# Changing a minibinder against a Pseudomonas DUF3077 domain-containing protein

Target sequence: MTDSEHSPDTDPHAPRRPSSIFLIDPDIDNHTLLEHACVSLASANVMAMDFARYLKGSQSDTLVGIQQLIMLGELAVNRALDKLDPP

Starting binder, 92 residues: SLPLVIITHAEGDGDKVERIVKWVKENYPEATMMVIVRRREGKLRIIIIILMPEEDLGDFIDYVKSVLDDYDINVEIDEELGIARIYATKRN

Predicted complex (target, then binder):
């Protein structure tokens, strides 16, 4: 995975164009920022759950494990949100 | 039939969430959905993330708006991933 000699030799990640999706407003409040993180993790979770239906055996087991790790991260973010937005 | 995950961090409108879940199970059994119910600034906020065919999104979004008719709703559609994100904030 080498695409340019000037990249460090390990660049399977050719420089990507900047994207507004990856720019974080420096004035963003923590609640909004964490909600974006929560939604991103939930989106990954939905995709993992959907994809797992088409896999068998050890591949399905691995994806389920990945989905469970995503769920743990999502729950942690939701706990942080609870602390910012009490009942 | 299909994975449906509800993460509830605030009480309220559970009956409306159940109606939406039931409708999806009946009309789009192959869809995968998560529902997050939270409170933000004292108001209920419901976030629905669903993976379903793009041609079905319009009907689903219309149904959600009819059930959550007391919410302000924003929709984001990621056509490349086939994911719709519905952000609903209760108006009181």
């Amino acid at each position: 995975m080498t695409d340019s000699e000037h990249s460090p030799d390990t660049d399977p990640h050719a420089p990507r164009r900047p994207s507004s999706i990856f720019l974080i407003d420096p004035d963003i409040d923590n609640h909004t920022l964490l909600e974006h993180a929560c939604v991103s993790l939930a989106s990954a979770n939905v995709m993992a759950m959907d994809f797992a239906r088409y896999l068998k055996g050890s591949q399905s087991d691995t994806l389920v494990g990945i989905q469970q790790l995503i769920m743990l991260g999502e729950l942690a973010v939701n706990r942080a949100l609870d602390k910012l937005d009490p009942p | 039939s299909l994975p449906l995950v509800i993460i509830t961090h605030a009480e309220g409108d559970g009956d409306k969430v159940e109606r939406i879940v039931k409708w999806v199970k009946e009309n789009y059994p192959e869809a995968t959905m998560m529902v997050i119910v939270r409170r933000r600034e004292g108001k209920l906020r419901i976030i629905i993330i669903i993976l379903m065919p793009e041609e079905d999104l319009g009907d689903f979004i219309d149904y959600v708006k009819s059930v959550l008719d007391d919410y302000d709703i924003n929709v984001e559609i990621d056509e490349e991933l086939g994911i719709a994100r519905i952000y609903a904030t209760k108006r009181n």

The site is largely helical. The target's V39, A42, V46, M47 and M49 form a nonpolar stretch, with E35, N78, D82 and D85 toward one end and D50 and R53 toward the other. The binder lays its β-strands and adjoining loops across it.

Every structure here is computed, and every outcome is inferred from those structures, with nothing measured. Each round alters the running best, initially the starting binder, and changes always refer to binder residues.

## Round 1: L51->I

What happens when a leucine in strand 3 becomes its isomer?

Result: Predicted affinity increases, and the change is carried forward. Both side chains rest on the target's V46, M47 and D50. The binder's T32 gains packing against target D50, while its H9 loses a hydrogen bond to target D82 and its I49 leaves target V39. Isoleucine branches close to the backbone and suits strands, which may help, but the contacts give no clear explanation.

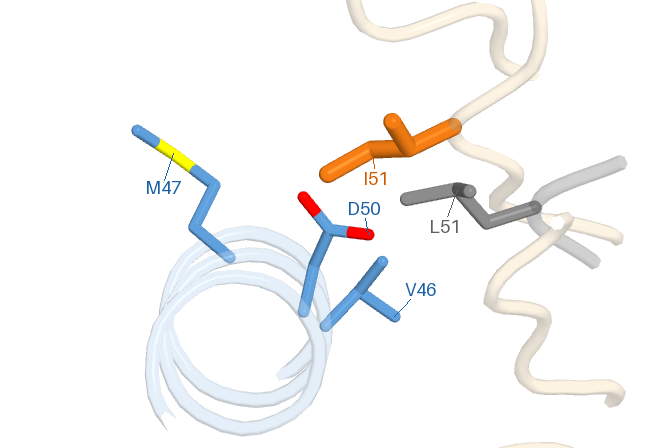
L51->I beside target V46, M47 and D50, with the old side chain gray, the new one orange and target residues blue. Dashes in these pictures mark polar contacts in a single prediction; some don't hold up in repeat predictions, and the text doesn't count them.

## Round 2: M33->I/R39->H/R45->H/E80->T

How do three strand changes and a loop change fare together?

Result: The variant scores below the running best and is dropped. The binder's R45 packs against target E35 and forms a salt bridge with it, whereas the shorter, mostly neutral histidine makes no lasting contact. Binder I47 also loses target E35 and V39. Positions 33 and 39 only graze the target and 80 stays clear, so R45->H is the likeliest cause, though it is not tested alone.

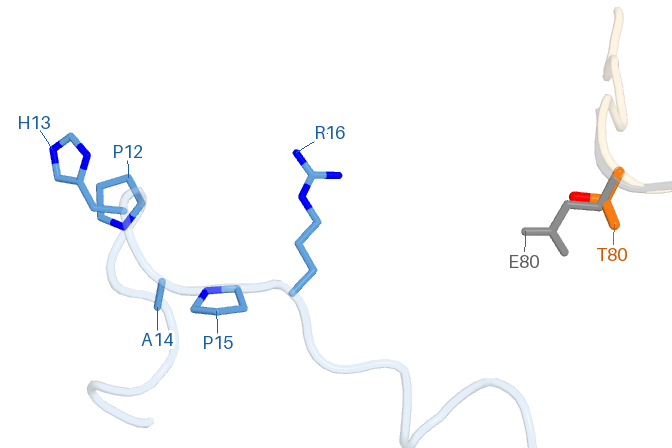
E80->T with target residues P12 to R16.

## Round 3: E80->F

Does an aromatic ring in place of a loop glutamate matter?

Result: The change is predicted to be harmless but brings no gain, so it is not kept. Neither side chain holds a contact with the target, which probably explains why such different chemistry is tolerated.

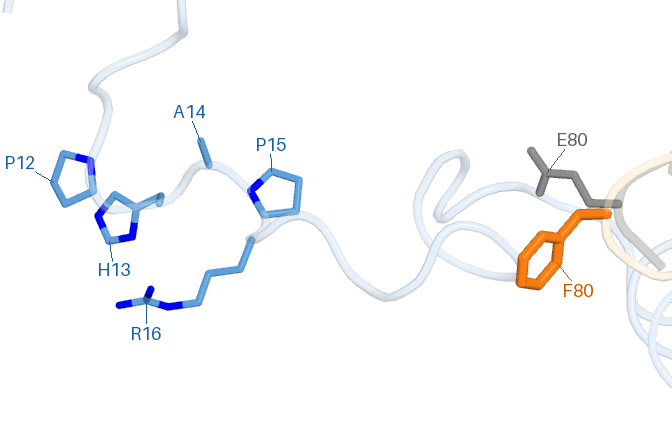
E80->F with target residues P12 to R16.

## Round 4: R38->Y

What follows from exchanging this strand 2 arginine for tyrosine?

Result: Predicted affinity decreases sharply, and R38 stays. The arginine hydrogen-bonds to target N78, packs on target L81 and forms a salt bridge with target D82. Tyrosine keeps L81 but turns its hydrogen bond to target E35, against which the binder's R45 and I47 no longer pack. New packing by binder I36 on target C38 and A42 does not compensate. A long, positive side chain seems better matched to this polar patch.

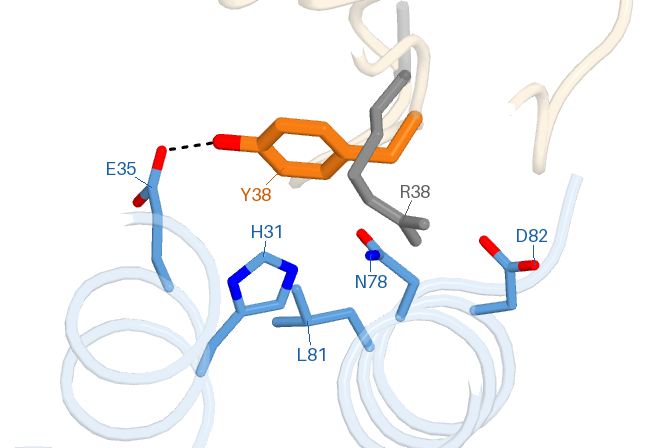
R38->Y with target H31, E35, N78, L81 and D82.

## Round 5: E30->Q/M34->I/I51->Y/R85->N

How does the binder respond to changes in a loop and three strands?

Result: The set is predicted to be very harmful and is discarded. No reliable pose emerges, so only the old contacts are known: E30 with target R53, M34 with target A42 and N45, I51 with target V46, M47 and D50, and R85 with target S43. Tyrosine may crowd position 51, and asparagine may be too short at 85, but the blame cannot be divided.

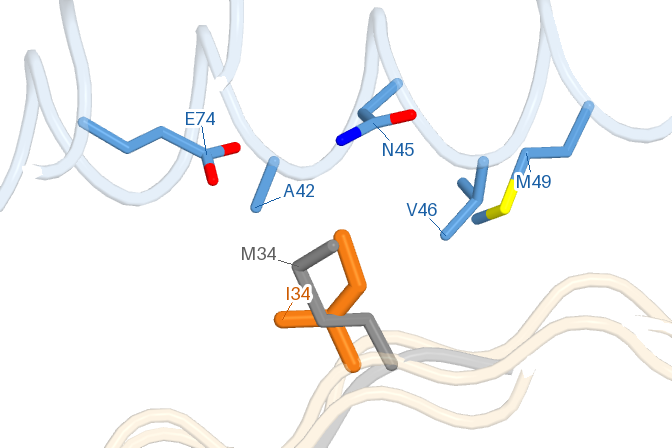
M34->I with target A42, N45, V46, M49 and E74.

## Round 6: H9->D/I36->L/I49->E/L81->M

What do two new acids and two nonpolar exchanges do?

Result: The variant scores far below the running best, cannot be placed with confidence and is dropped. In the running best, H9 rests on target N78, I36 brushes the target, I49 packs on target A42, S43 and V46, and the binder's L81 meets target M47. Burying a charge at 49 is a plausible problem, although the other changes could contribute.

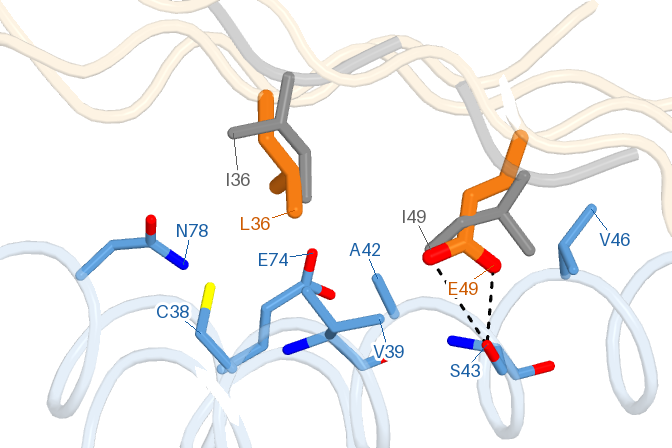
I49->E and I36->L with target C38, V39, A42, S43, V46, E74 and N78.

## Round 7: M34->K

What is the effect of lysine in place of a strand 2 methionine?

Result: The change is predicted to boost binding and joins I51 in the running best. Methionine packs on target A42 and N45. Lysine packs on target A42 and V46 and adds a salt bridge to target E74. Its hydrocarbon stem can cover nonpolar surface while its charged tip finds a partner, which likely accounts for the gain.

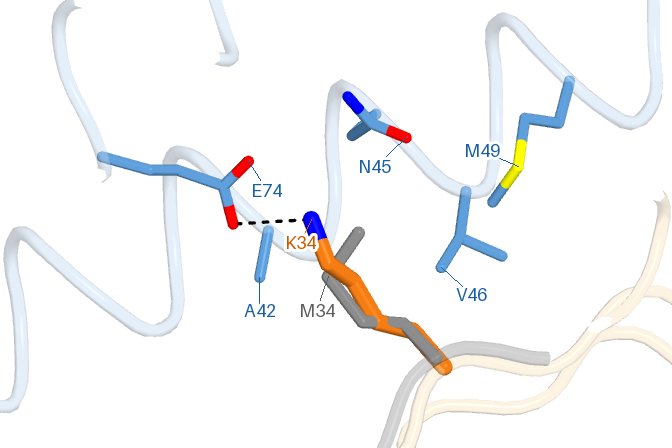
M34->K with target A42, N45, V46, M49 and E74.

## Round 8: E30->L/R39->L/R40->I/I49->N

What if three charged residues turn nonpolar and an isoleucine turns polar?

Result: Predicted affinity decreases steeply, leaving no trustworthy pose, and the set is rejected. Leucine cannot reproduce E30's salt bridge to target R53. Nor can isoleucine supply R40's salt bridges to target D29 and E35 or its hydrogen bonds to target H31 and T32. Asparagine at 49 puts an amide where a hydrocarbon meets target A42 and V46. Any of these mismatches might matter.

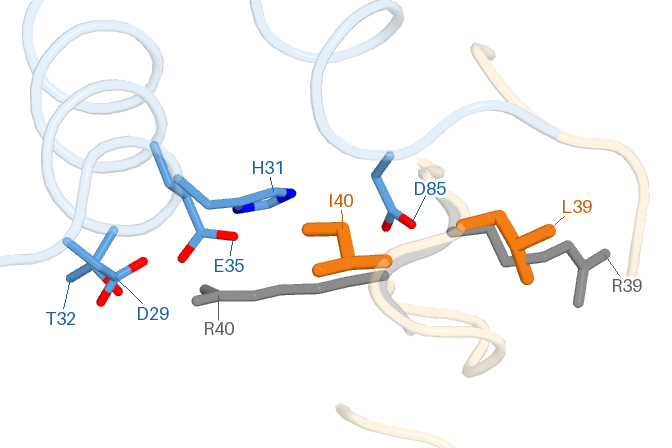
R40->I and R39->L laid onto the earlier design's pose, with target D29, H31, T32, E35 and D85.

## Round 9: P3->I

Does replacing a proline near the binder's N-terminus make a difference?

Result: It is predicted to diminish binding greatly, so P3 remains. Neither residue has a stable target contact here, yet the pose shifts. Binder L4 gains target M47, while binder V5, H9 and R45 lose their packing on target M49, N78 and E35, respectively. Proline restricts the backbone and may hold this end in position, though its own contacts do not explain the drop.

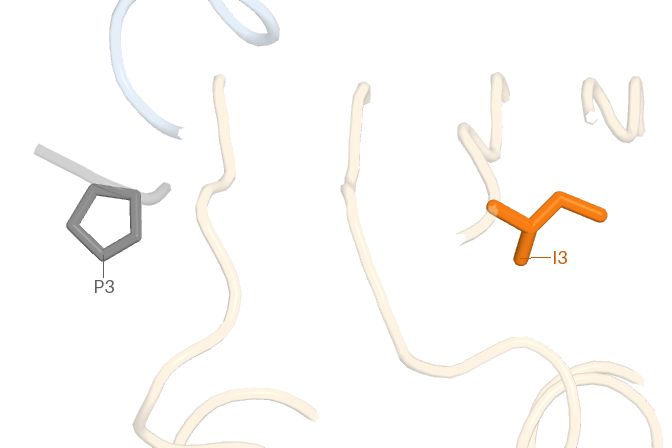
P3->I with the old binder laid onto the new pose and no target residue near enough to draw.

## Round 10: A31->Q/I51->L/E80->Y/L81->P

How does restoring leucine at 51 fare alongside three loop changes?

Result: The combination is predicted to be harmful and is set aside. Leucine retains target D50 but loses target V46 and M47, and proline at 81 gives up M47 too. Q31 no longer grazes target R53, Y80 only skims target M47, and binder T32 loses its hold on target D50. Reduced coverage of M47 is a reasonable explanation, and the direction at 51 agrees with round 1.

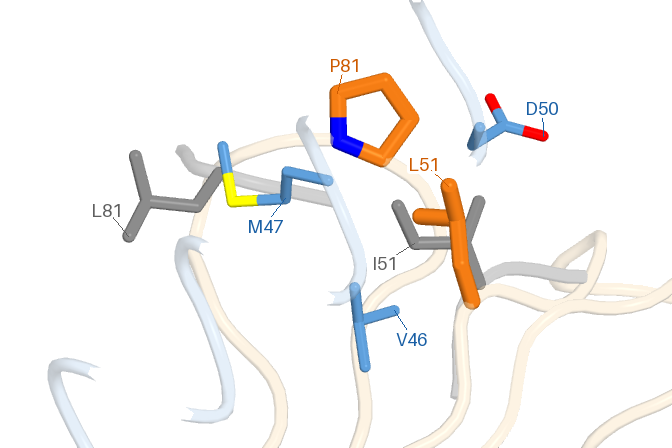
I51->L and L81->P with target V46, M47 and D50.

## Round 11: R38->F/E41->F/R85->M/Y87->D

What comes of two phenylalanines, a methionine and an aspartate?

Result: The variant scores far below the running best and is dropped, with no dependable pose. Phenylalanine cannot make R38's polar bonds to target N78 and D82, echoing round 4. Methionine is a poor substitute for R85's hydrogen bond to target S43, and aspartate replaces the ring that packs on target V39. E41's bond to target D85 involves backbone, so its replacement may matter less. No single change is isolated.

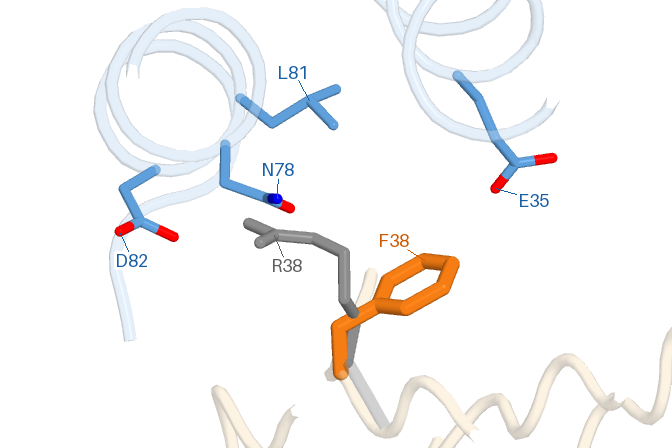
R38->F laid onto the earlier design's pose, with target E35, N78, L81 and D82.

## Round 12: E30->R

What does reversing this loop charge do?

Result: Predicted affinity is essentially unchanged, and E30 stays. The salt bridge to target R53 gives way to like charges close together, but the backbone hydrogen bond to R53 survives. Arginine also hydrogen-bonds to target Y54, as binder H9 now does to target N78. Either these offset the loss or the salt bridge contributes little.

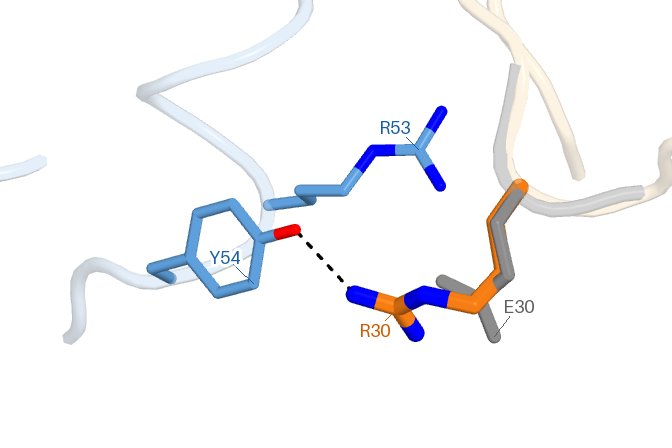
E30->R with target R53 and Y54.

## Round 13: R40->H

How does histidine compare with arginine at the end of strand 2?

Result: The exchange is predicted to be harmless, and without a gain it is not adopted. The salt bridges to target D29 and E35 disappear, along with the hydrogen bond to target T32. Histidine, however, both packs on and hydrogen-bonds to target H31 and D85. A polar side chain appears sufficient here even without a full charge.

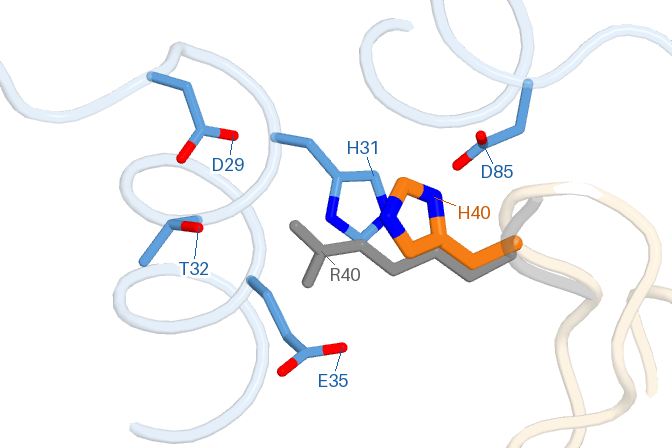
R40->H with target D29, H31, T32, E35 and D85.

## Round 14: I49->E

What does this glutamate do on its own?

Result: Predicted affinity decreases drastically, no convincing pose is found, and I49 stays. Isoleucine sits on target A42, S43 and V46, where a carboxylate would probably shed water without finding a positive partner. This change could by itself account for round 6, and it casts suspicion on the asparagine in round 8.

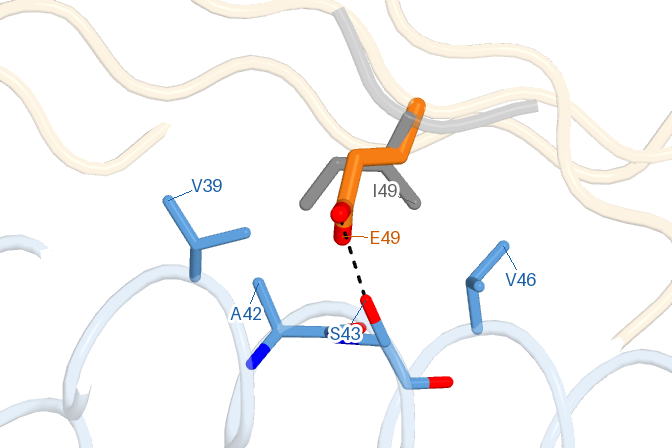
I49->E with target V39, A42, S43 and V46.

## Round 15: E41->Q

What happens when this loop acid becomes an amide?

Result: The variant scores level with the running best and is not kept. Both residues make the same backbone hydrogen bond to target D85, suggesting that the side chain's charge matters little.

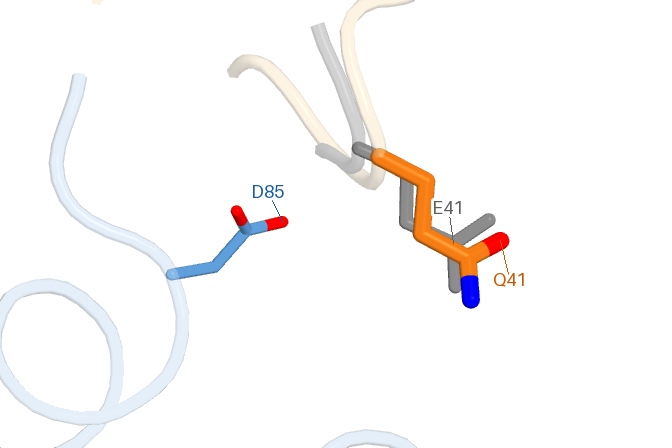
E41->Q with target D85.

## Round 16: R85->A

What is the effect of trimming this strand 5 arginine?

Result: The change is predicted to diminish binding, so R85 is retained. Alanine cannot hydrogen-bond to target S43 and makes no lasting contact, and new packing of binder I49 on target V39 does not make up for it. The lost bond is the likely cost, and may have contributed in rounds 5 and 11.

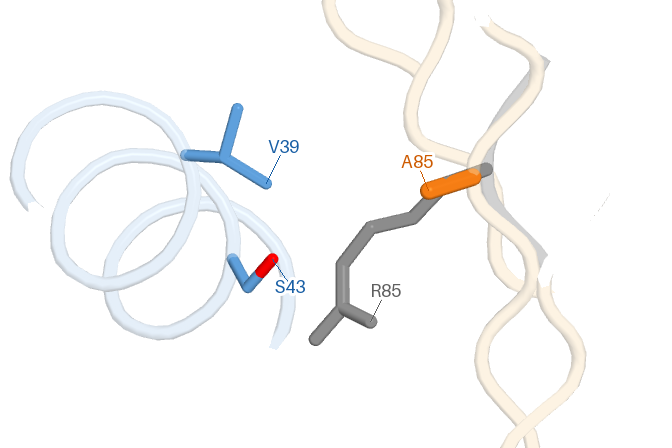
R85->A with target V39 and S43.

## Round 17: L4->Q/I6->T/E41->K/I49->F

How do two changes near the N-terminus combine with a lysine and a phenylalanine?

Result: The set is predicted to be helpful and becomes the running best. F49 keeps target A42 and V46 and trades target S43 for V39. T6 packs on target M49 as binder V5 leaves it, Q4 brushes target M49 and R53, and binder L2 gains target M49 and Q67. Binder K34 adds target N45. Meanwhile position 41 loses target D85, E30 loses its backbone bond to target R53, and R40 loses its salt bridge to target D29. Better nonpolar coverage may outweigh these losses, but no one change can take the credit.

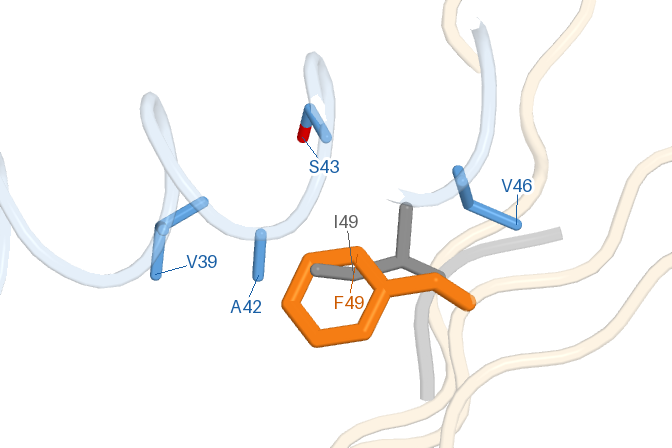
I49->F with target V39, A42, S43 and V46.

## The overall best design

The best design carries L4->Q/I6->T/M34->K/E41->K/I49->F/L51->I. It scores far above the starting binder, and its interface is predicted with confidence.

Final sequence: SLPQVTITHAEGDGDKVERIVKWVKENYPEATMKVIVRRRKGKLRIIIFIIMPEEDLGDFIDYVKSVLDDYDINVEIDEELGIARIYATKRN

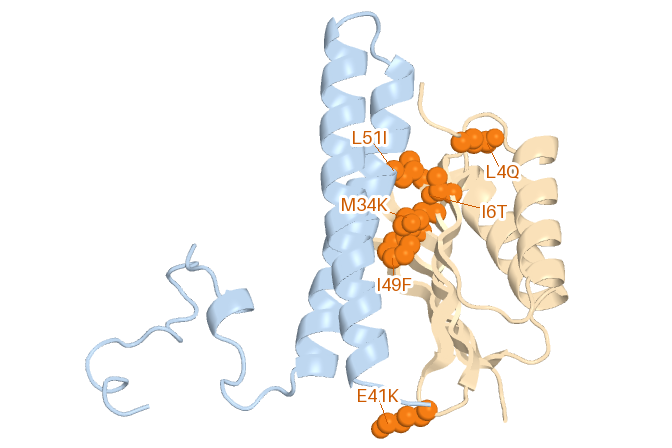
The whole final complex, with the target pale blue, the binder pale orange and side chains that differ from the start as orange spheres.

## What this target wants from a binder

The predictions favor a nonpolar centre. Binder position 49 suits isoleucine or, alongside the other round 17 changes, phenylalanine over target A42 and V46. Position 51 prefers isoleucine to leucine against target V46, M47 and D50. In the final model, binder L81 and I83 also cover target M47, binder L2 and T6 cover target M49, and binder T32 hydrogen-bonds to target D50.

Around this centre, the predictions favor long, positive side chains: K34 reaching target E74, R38 at target N78 and L81, R85 at target S43, and probably R45 at target E35. Position 40 accepts arginine or histidine, while 30, 41 and 80 each tolerate the single substitution tried there.

They disfavor an acid, and possibly other polar groups, at binder position 49, an aromatic ring at 38, and shortening 85 to alanine. They also favor leaving P3 in place, since a residue with no steady target contact may still help set the pose.